Designing a minibinder for the HKU1 macro domain

The starting design is a 71-residue minibinder with no confidently predicted position on its target, the macro domain of replicase polyprotein 1ab from human coronavirus HKU1. All structures and outcomes here are computed rather than measured, so real binding may differ.

Target: ELAQLYGLCITPNVCFVKGDIINVARLVKADVIVNPANGHMLHGGGVAKAIAVAAGKKFSKETAAMVKSKGVCQVGDCYVSTGGKLCKTILNIVGPDARQDGRQSYVLLARAYKHLNNYDCCLSTLISAGIFSVPADVSLTYLLGVVDKQVILVSNNKEDFDIIQKCQITSV

Starting binder: MKTIELDELIKYVKKYGDKKTLKEIFKNEEELKKFIKKLFKKFGFKTKDSEEYKSRYNSLKNLLKRIFFKE

In silico complex, binder last:
Amino acid sequence: ELAQLYGLCITPNVCFVKGDIINVARLVKADVIVNPANGHMLHGGGVAKAIAVAAGKKFSKETAAMVKSKGVCQVGDCYVSTGGKLCKTILNIVGPDARQDGRQSYVLLARAYKHLNNYDCCLSTLISAGIFSVPADVSLTYLLGVVDKQVILVSNNKEDFDIIQKCQITSV
Amino acid sequence: MKTIELDELIKYVKKYGDKKTLKEIFKNEEELKKFIKKLFKKFGFKTKDSEEYKSRYNSLKNLLKRIFFKE
Repeated sequence: ELAQLYGLCITPNVCFVKGDIINVARLVKADVIVNPANGHMLHGGGVAKAIAVAAGKKFSKETAAMVKSKGVCQVGDCYVSTGGKLCKTILNIVGPDARQDGRQSYVLLARAYKHLNNYDCCLSTLISAGIFSVPADVSLTYLLGVVDKQVILVSNNKEDFDIIQKCQITSV
Repeated sequence: MKTIELDELIKYVKKYGDKKTLKEIFKNEEELKKFIKKLFKKFGFKTKDSEEYKSRYNSLKNLLKRIFFKE
């Protein structure tokens, strides 16, 4: 499945690309990729699984060792690891789950997105959208408000396309 | 919503010129404006001067810099 550049940009520093995150990562030669991880670094499904498979054993061993040595990664925090075979660096960010973190979800979401500011350009999905139950438009709002550095935002989800289209800068 | 296939964009830019040629285009603001406008026209986007176009321009510029001028 080929990646599509969707609407080109949301802001001068955020560009949306429709596609599979691994395919997009290779096409744009991403150096830094955000992994929507859980605190245990158990990369078992979805985007996290795709990233772990593409990055390979060294990535999985390194992130497991980080949990062993530093403990469970807290919500809003990031374990920075090798990108293995996939890229230079992976930001393993634990986003809030709105069902568990309640009102704290939005403070934690801002904290999660702030980690992207440490890098010139990150390839990312919408943190905590989907099964973590933060509405995609809310996650996008926090990305746009918190991150000052370049972001290539990736999604294969139709709901995300609709939300991104509505967020484009208007001429009025 | 109108889209550009990313691999087709990359192929078109590579056919346009080598890395040295593209670097010279990106150094000259007027040449860069012409080049980006040509890309938008090639892929069917409106090029009328607007805040929407300005945002698209900067986003495409930054994406191309990432793809073609980063090691």

Each mutant is made from, and compared with, the best design so far, called the reference. Replacements are always in the binder, and target residues are identified as such.

1. What do M1→N, at the binder's N-terminus, and L63→V, in helix 4, do together? Predicted binding is about the same. The binder has no reliable placement before or after, so there are no contacts to compare, and the starting design remains the reference.

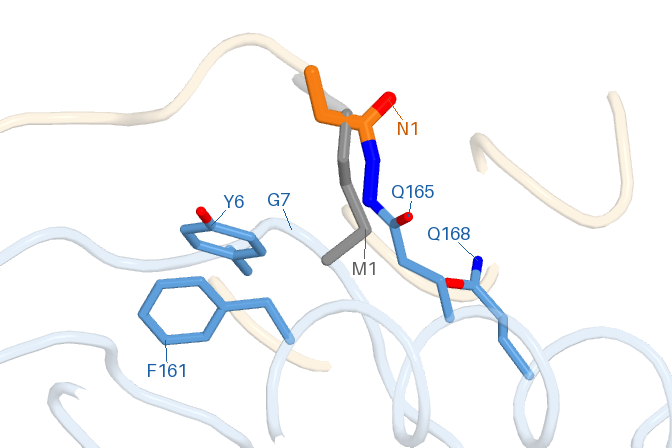
M1→N near target Y6, G7 and Q165, with the old side chain gray, the new one orange and target residues blue. Here and below, any dashes link polar atoms that lie close in one sampled model; the text follows the consensus of the predictions, so the two can differ.

2. How do E52→M and S55→Q, both in helix 4, fare? Predicted binding stays just as poor. Removing a charge and lengthening a polar side chain still leave the binder without a definite site.

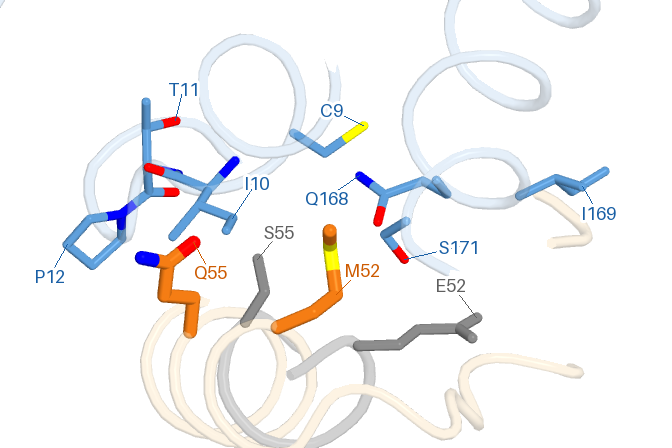
E52→M and S55→Q near target C9, T11, P12 and S171.

3. What about I10→D in helix 1 with I67→L in helix 4? Again the prediction is equally poor. One isoleucine becomes acidic and the other changes shape, but the binder's position remains uncertain.

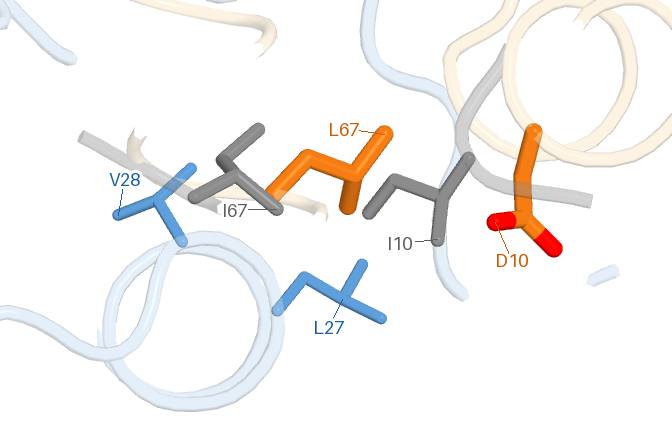
I10→D and I67→L with target L27 and V28.

4. What follows from R66→Y in helix 4? This replacement is predicted to improve binding greatly. The previously unsettled binder now has a defined position, with Y66 lying against target V28, A30, C121 and I152 and hydrogen bonding to the backbone of target D31. The ring probably suits this largely nonpolar patch, while the hydroxyl offers a polar partner at its edge. This mutant becomes the reference.

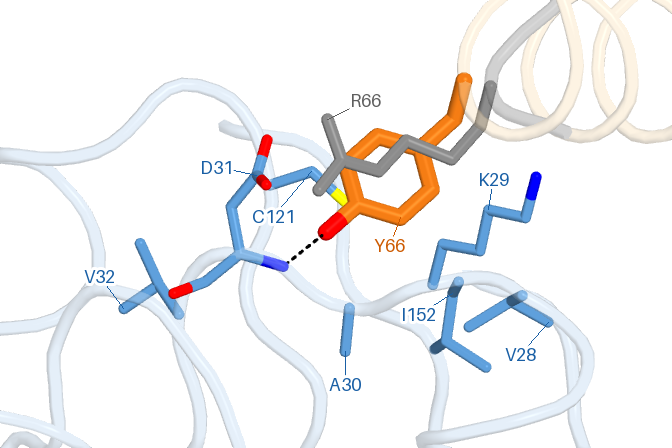
R66→Y among target V28, A30, D31, C121 and I152.

5. How does the binder respond to E5→Q in strand 1 and E52→Y in helix 4? The pair is predicted to impair binding. Q5 touches target L2 and Q4 but lacks E5's hydrogen bond to the latter. E52 grazes target C9 and V172, whereas Y52 finds no steady partner. Helix 4 also loses contacts with target P12 and C15, despite gains elsewhere at target L5 and G7. Neither replacement can be blamed alone, and neither is kept.

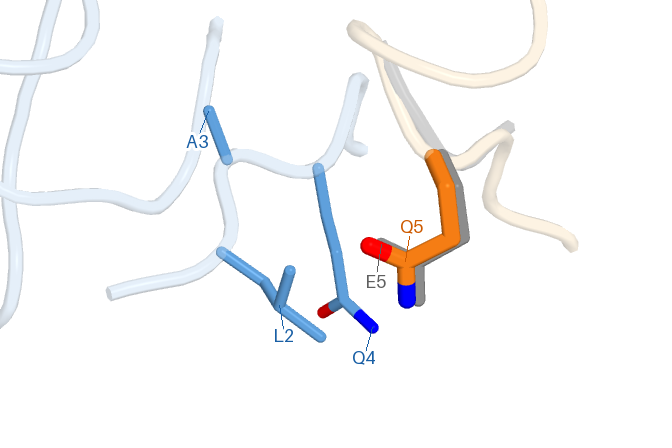
E5→Q beside target L2, A3 and Q4.

6. What happens with L6→I in helix 1 and S55→I in helix 4? Together they are predicted to improve binding. I6 keeps leucine's backbone hydrogen bond to target A3 and its contacts with target A3 and L27, and adds target L5 and V17. I55 reaches target T11 as well as C9, which serine already touches. Broader nonpolar packing plausibly outweighs the lost contacts of E5 with target Q4 and binder I10 with target L27. Both replacements enter the reference.

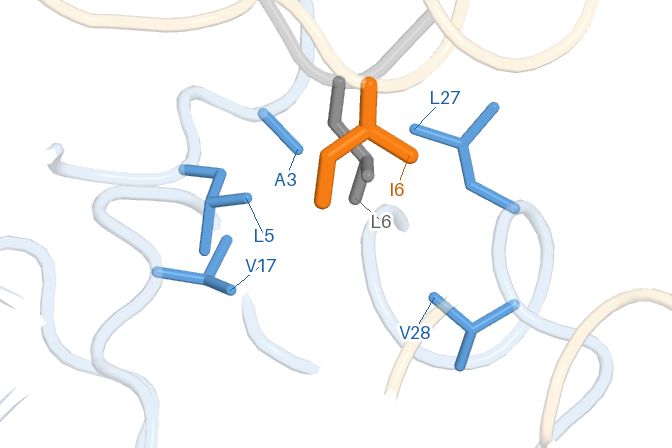
L6→I among target A3, L5, V17 and L27.

7. What is the effect of T3→I and I4→V in strand 1? They are predicted to impair binding and are dropped. Position 3 still touches target Q4 and Y6, and position 4 keeps its backbone pairing with target L5. Elsewhere I6 loses target L27 while E5 gains hydrogen bonds, so the contacts give no clear explanation.

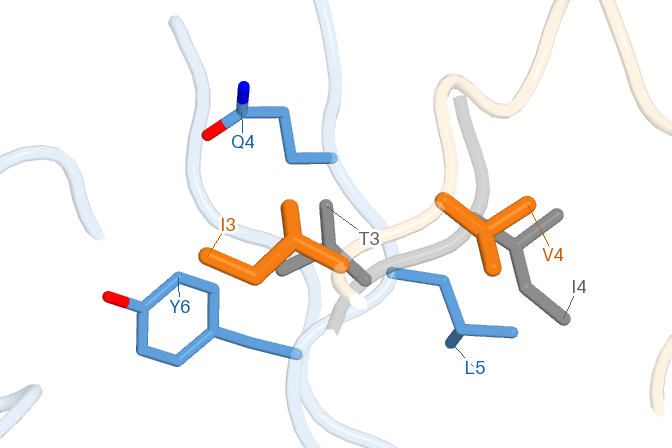
T3→I and I4→V alongside target Q4, L5 and Y6.

8. How does N58→W in helix 4 fare? Binding is predicted to be severely impaired. N58 rests against target P12, but with tryptophan the binder can no longer be placed reliably. The large ring may not fit there, and N58 stays.

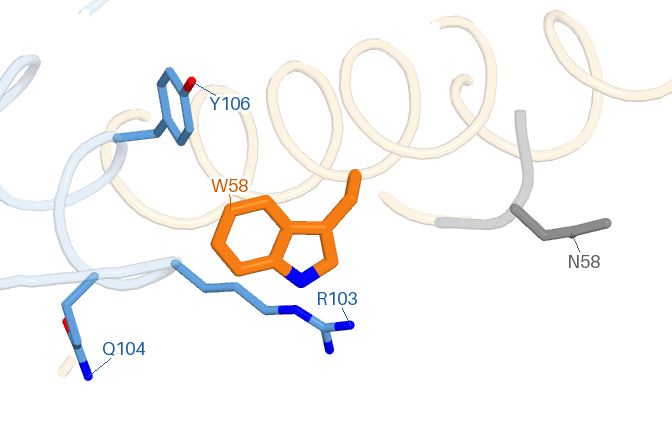
N58→W with target R103, Q104 and Y106, the old binder overlaid on the new pose.

9. What does D7→Y do in helix 1? It leaves predicted binding essentially unchanged. Tyrosine lies against target L27, which aspartate only brushes, and contacts appear elsewhere with target L8 and S171. Extra contacts need not make a better design, and the reference stands.

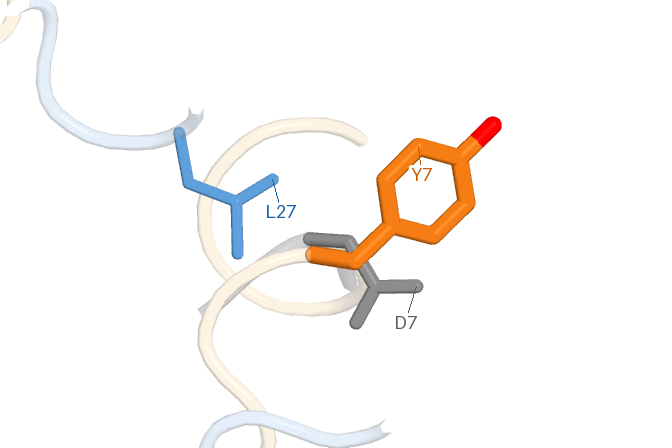
D7→Y beside target L27.

10. And D7→L at the same position? This one is predicted to impair binding sharply, so it is discarded. The light contact with target L27 gives way to an uncertain placement of the whole binder. Loss of charge alone cannot explain this, since tyrosine is tolerated, and the cause remains unclear.

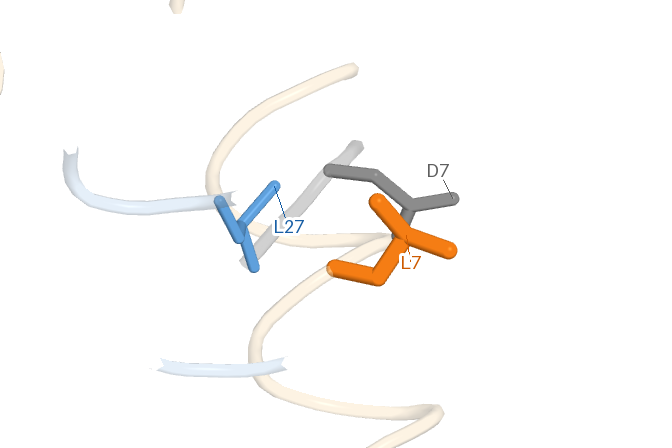
D7→L beside target L27.

11. What comes of R56→L in helix 4? It is predicted to impair binding. Arginine skims target G7 and C9, while leucine settles against that glycine. Although strand 1 gains contacts, I6 loses target L27 and I55 loses target T11, which may be the greater cost. R56 stays.

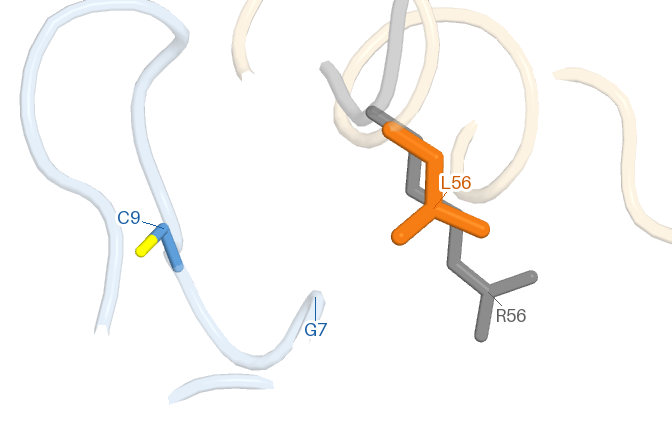
R56→L near target G7 and C9.

12. How do D7→E in helix 1 and S59→M in helix 4 act together? They are predicted to improve binding. The longer E7 makes fuller contact with target L27 while keeping its charge. Serine only grazes target T11, P12, V14 and C15, whereas methionine packs against target L5, P12 and C15, and L63 gains contact with that cysteine too. The flexible, nonpolar methionine may fill space that serine leaves open, though its effect is not isolated. Both join the reference.

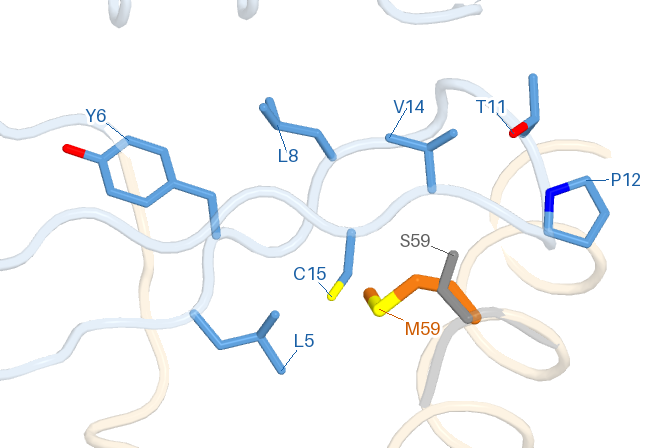
S59→M among target L5, T11, P12, V14 and C15.

13. What does T3→A do in strand 1? Predicted binding holds about level. Alanine keeps threonine's contact with target Y6 but not Q4, while M1 changes partners and D49 gains a hydrogen bond to target S171. The threonine side chain seems dispensable, but the reference is unchanged.

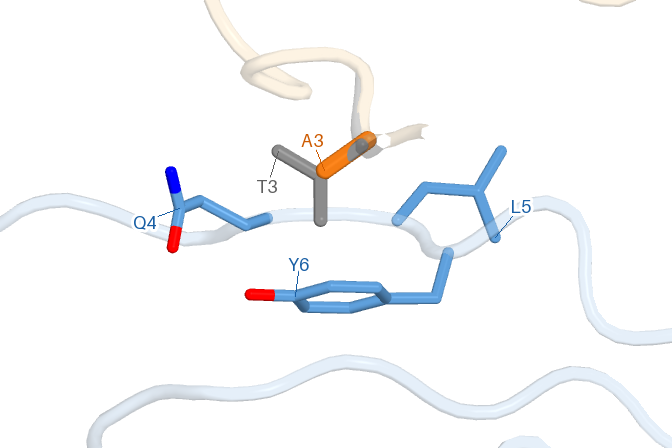
T3→A alongside target Q4, L5 and Y6.

14. What happens when I55→V accompanies Y66→R in helix 4? The mutant is predicted to impair binding greatly and is set aside. Position 55 exchanges target C9, T11 and I169 for P12. Arginine still touches target C121, and forms a salt bridge with target D31 and a hydrogen bond to the target K29 backbone, but lacks tyrosine's packing against target A30 and I152. The binder shifts, and I4 loses its backbone pairing with target L5.

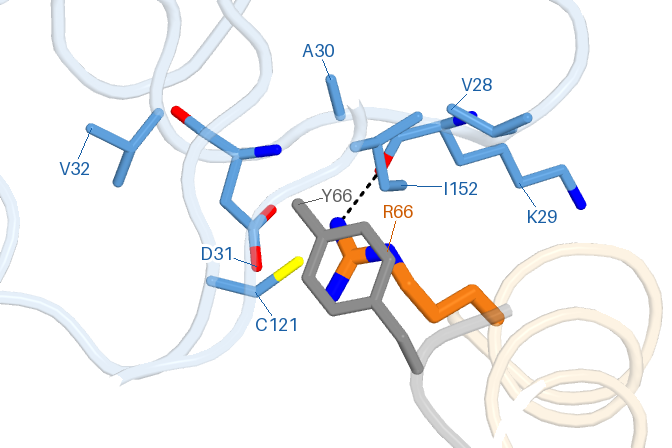
Y66→R among target K29, A30, D31, C121 and I152.

15. What about I6→Y in helix 1 with E52→M in helix 4? A large impairment of binding is predicted. In the reference, I6 nestles among target A3, L5, V17 and L27, and E52 now touches target C9 and hydrogen bonds to target S171. The mutant has no dependable position. Tyrosine may crowd its site, and methionine cannot reproduce glutamate's hydrogen bonds, but their effects cannot be separated. Neither is kept.

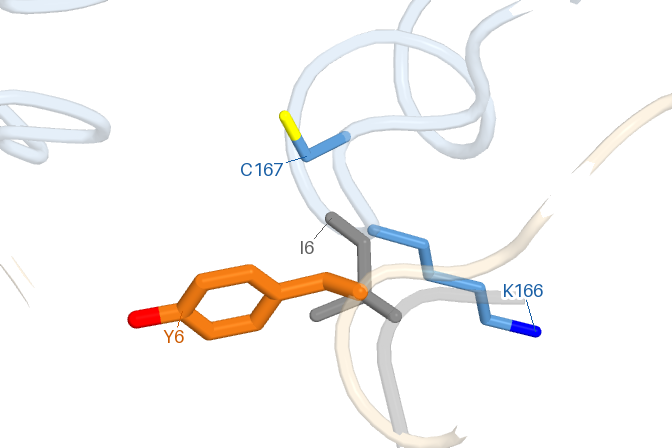
I6→Y with target K166 and C167, the old binder overlaid on the new pose.

16. How do R56→N and Y66→R, both in helix 4, fare? They are predicted to impair binding heavily, so the reference stands. Position 56 moves from target G7 and C9 to target L8. R66 touches target V28, K29 and C121, but misses target A30 and I152 and the hydrogen bond to the target D31 backbone.

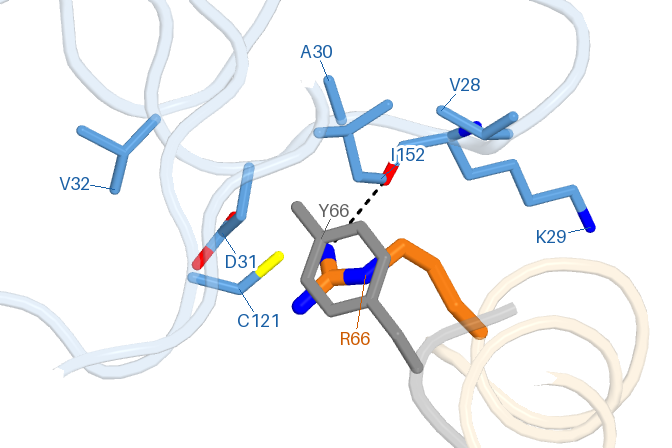
Y66→R with target V28, K29, D31, C121 and I152.

17. What does Y66→R do alone? It too is predicted to impair binding greatly. Arginine contacts target V28 and C121 and hydrogen bonds to the backbone of target K29 instead of D31, again giving up target A30 and I152. This replacement could therefore account for the losses in mutants 14 and 16, probably because a flexible, charged chain fits the patch less well than a ring. Y66 stays.

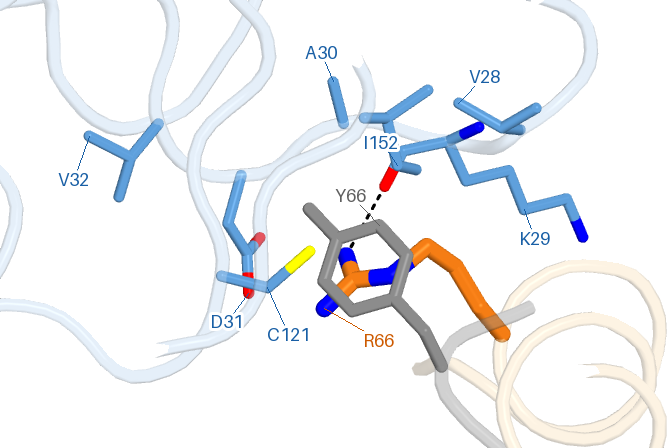
Y66→R near target V28, K29, A30, C121 and I152.

18. What is the effect of E52→S in helix 4? Binding is predicted to be impaired. Serine still touches target C9, and it contacts target S171 and hydrogen bonds to the target I169 backbone. However, glutamate's hydrogen bonds to the backbone and side chain of target S171 disappear, suggesting that its reach or charge matters. E52 stays.

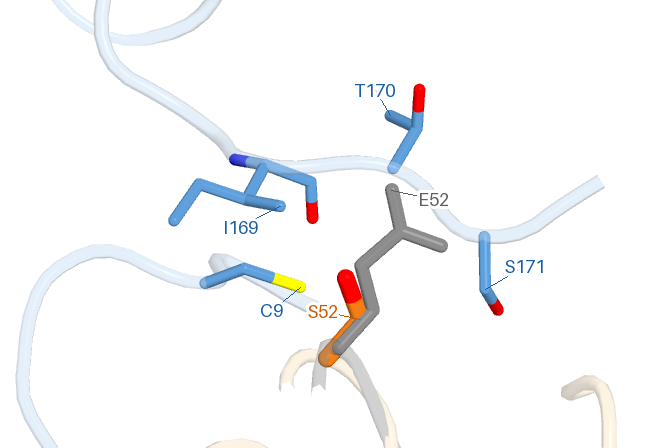
E52→S among target C9, I169, T170 and S171.

The best design overall is mutant 12, which carries L6→I, D7→E, S55→I, S59→M and R66→Y. It has a confidently modelled interface and is predicted to bind far better than the start.

Final binder: MKTIEIEELIKYVKKYGDKKTLKEIFKNEEELKKFIKKLFKKFGFKTKDSEEYKIRYNMLKNLLKYIFFKE

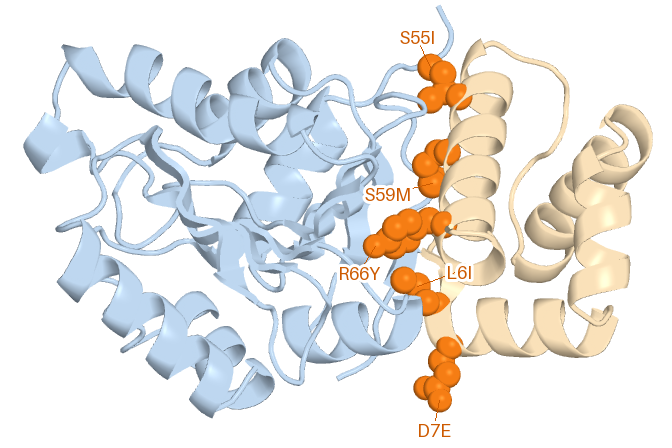
The final complex, with the target pale blue, the binder pale orange and side chains that differ from the start as orange spheres.

What does this target want from a binder? Above all, the predictions favor tyrosine at binder position 66, packed against target A30, C121 and I152 and hydrogen bonded to the target D31 backbone. They also favor backbone pairing of binder I4 and I6 with target L5 and A3, and aliphatic packing from I6, I55 and M59 across target L5, C9, T11, P12, C15 and V17. The evidence for those three side chains, and for E7 against target L27, comes only from paired replacements. Position 52 does best with glutamate reaching target S171, and position 56 with arginine beside target G7 and C9.

The predictions argue against arginine at binder position 66, tryptophan at 58, leucine at 7 or 56, and serine at 52. Added hydrophobicity appears to help only where its shape fits the target surface.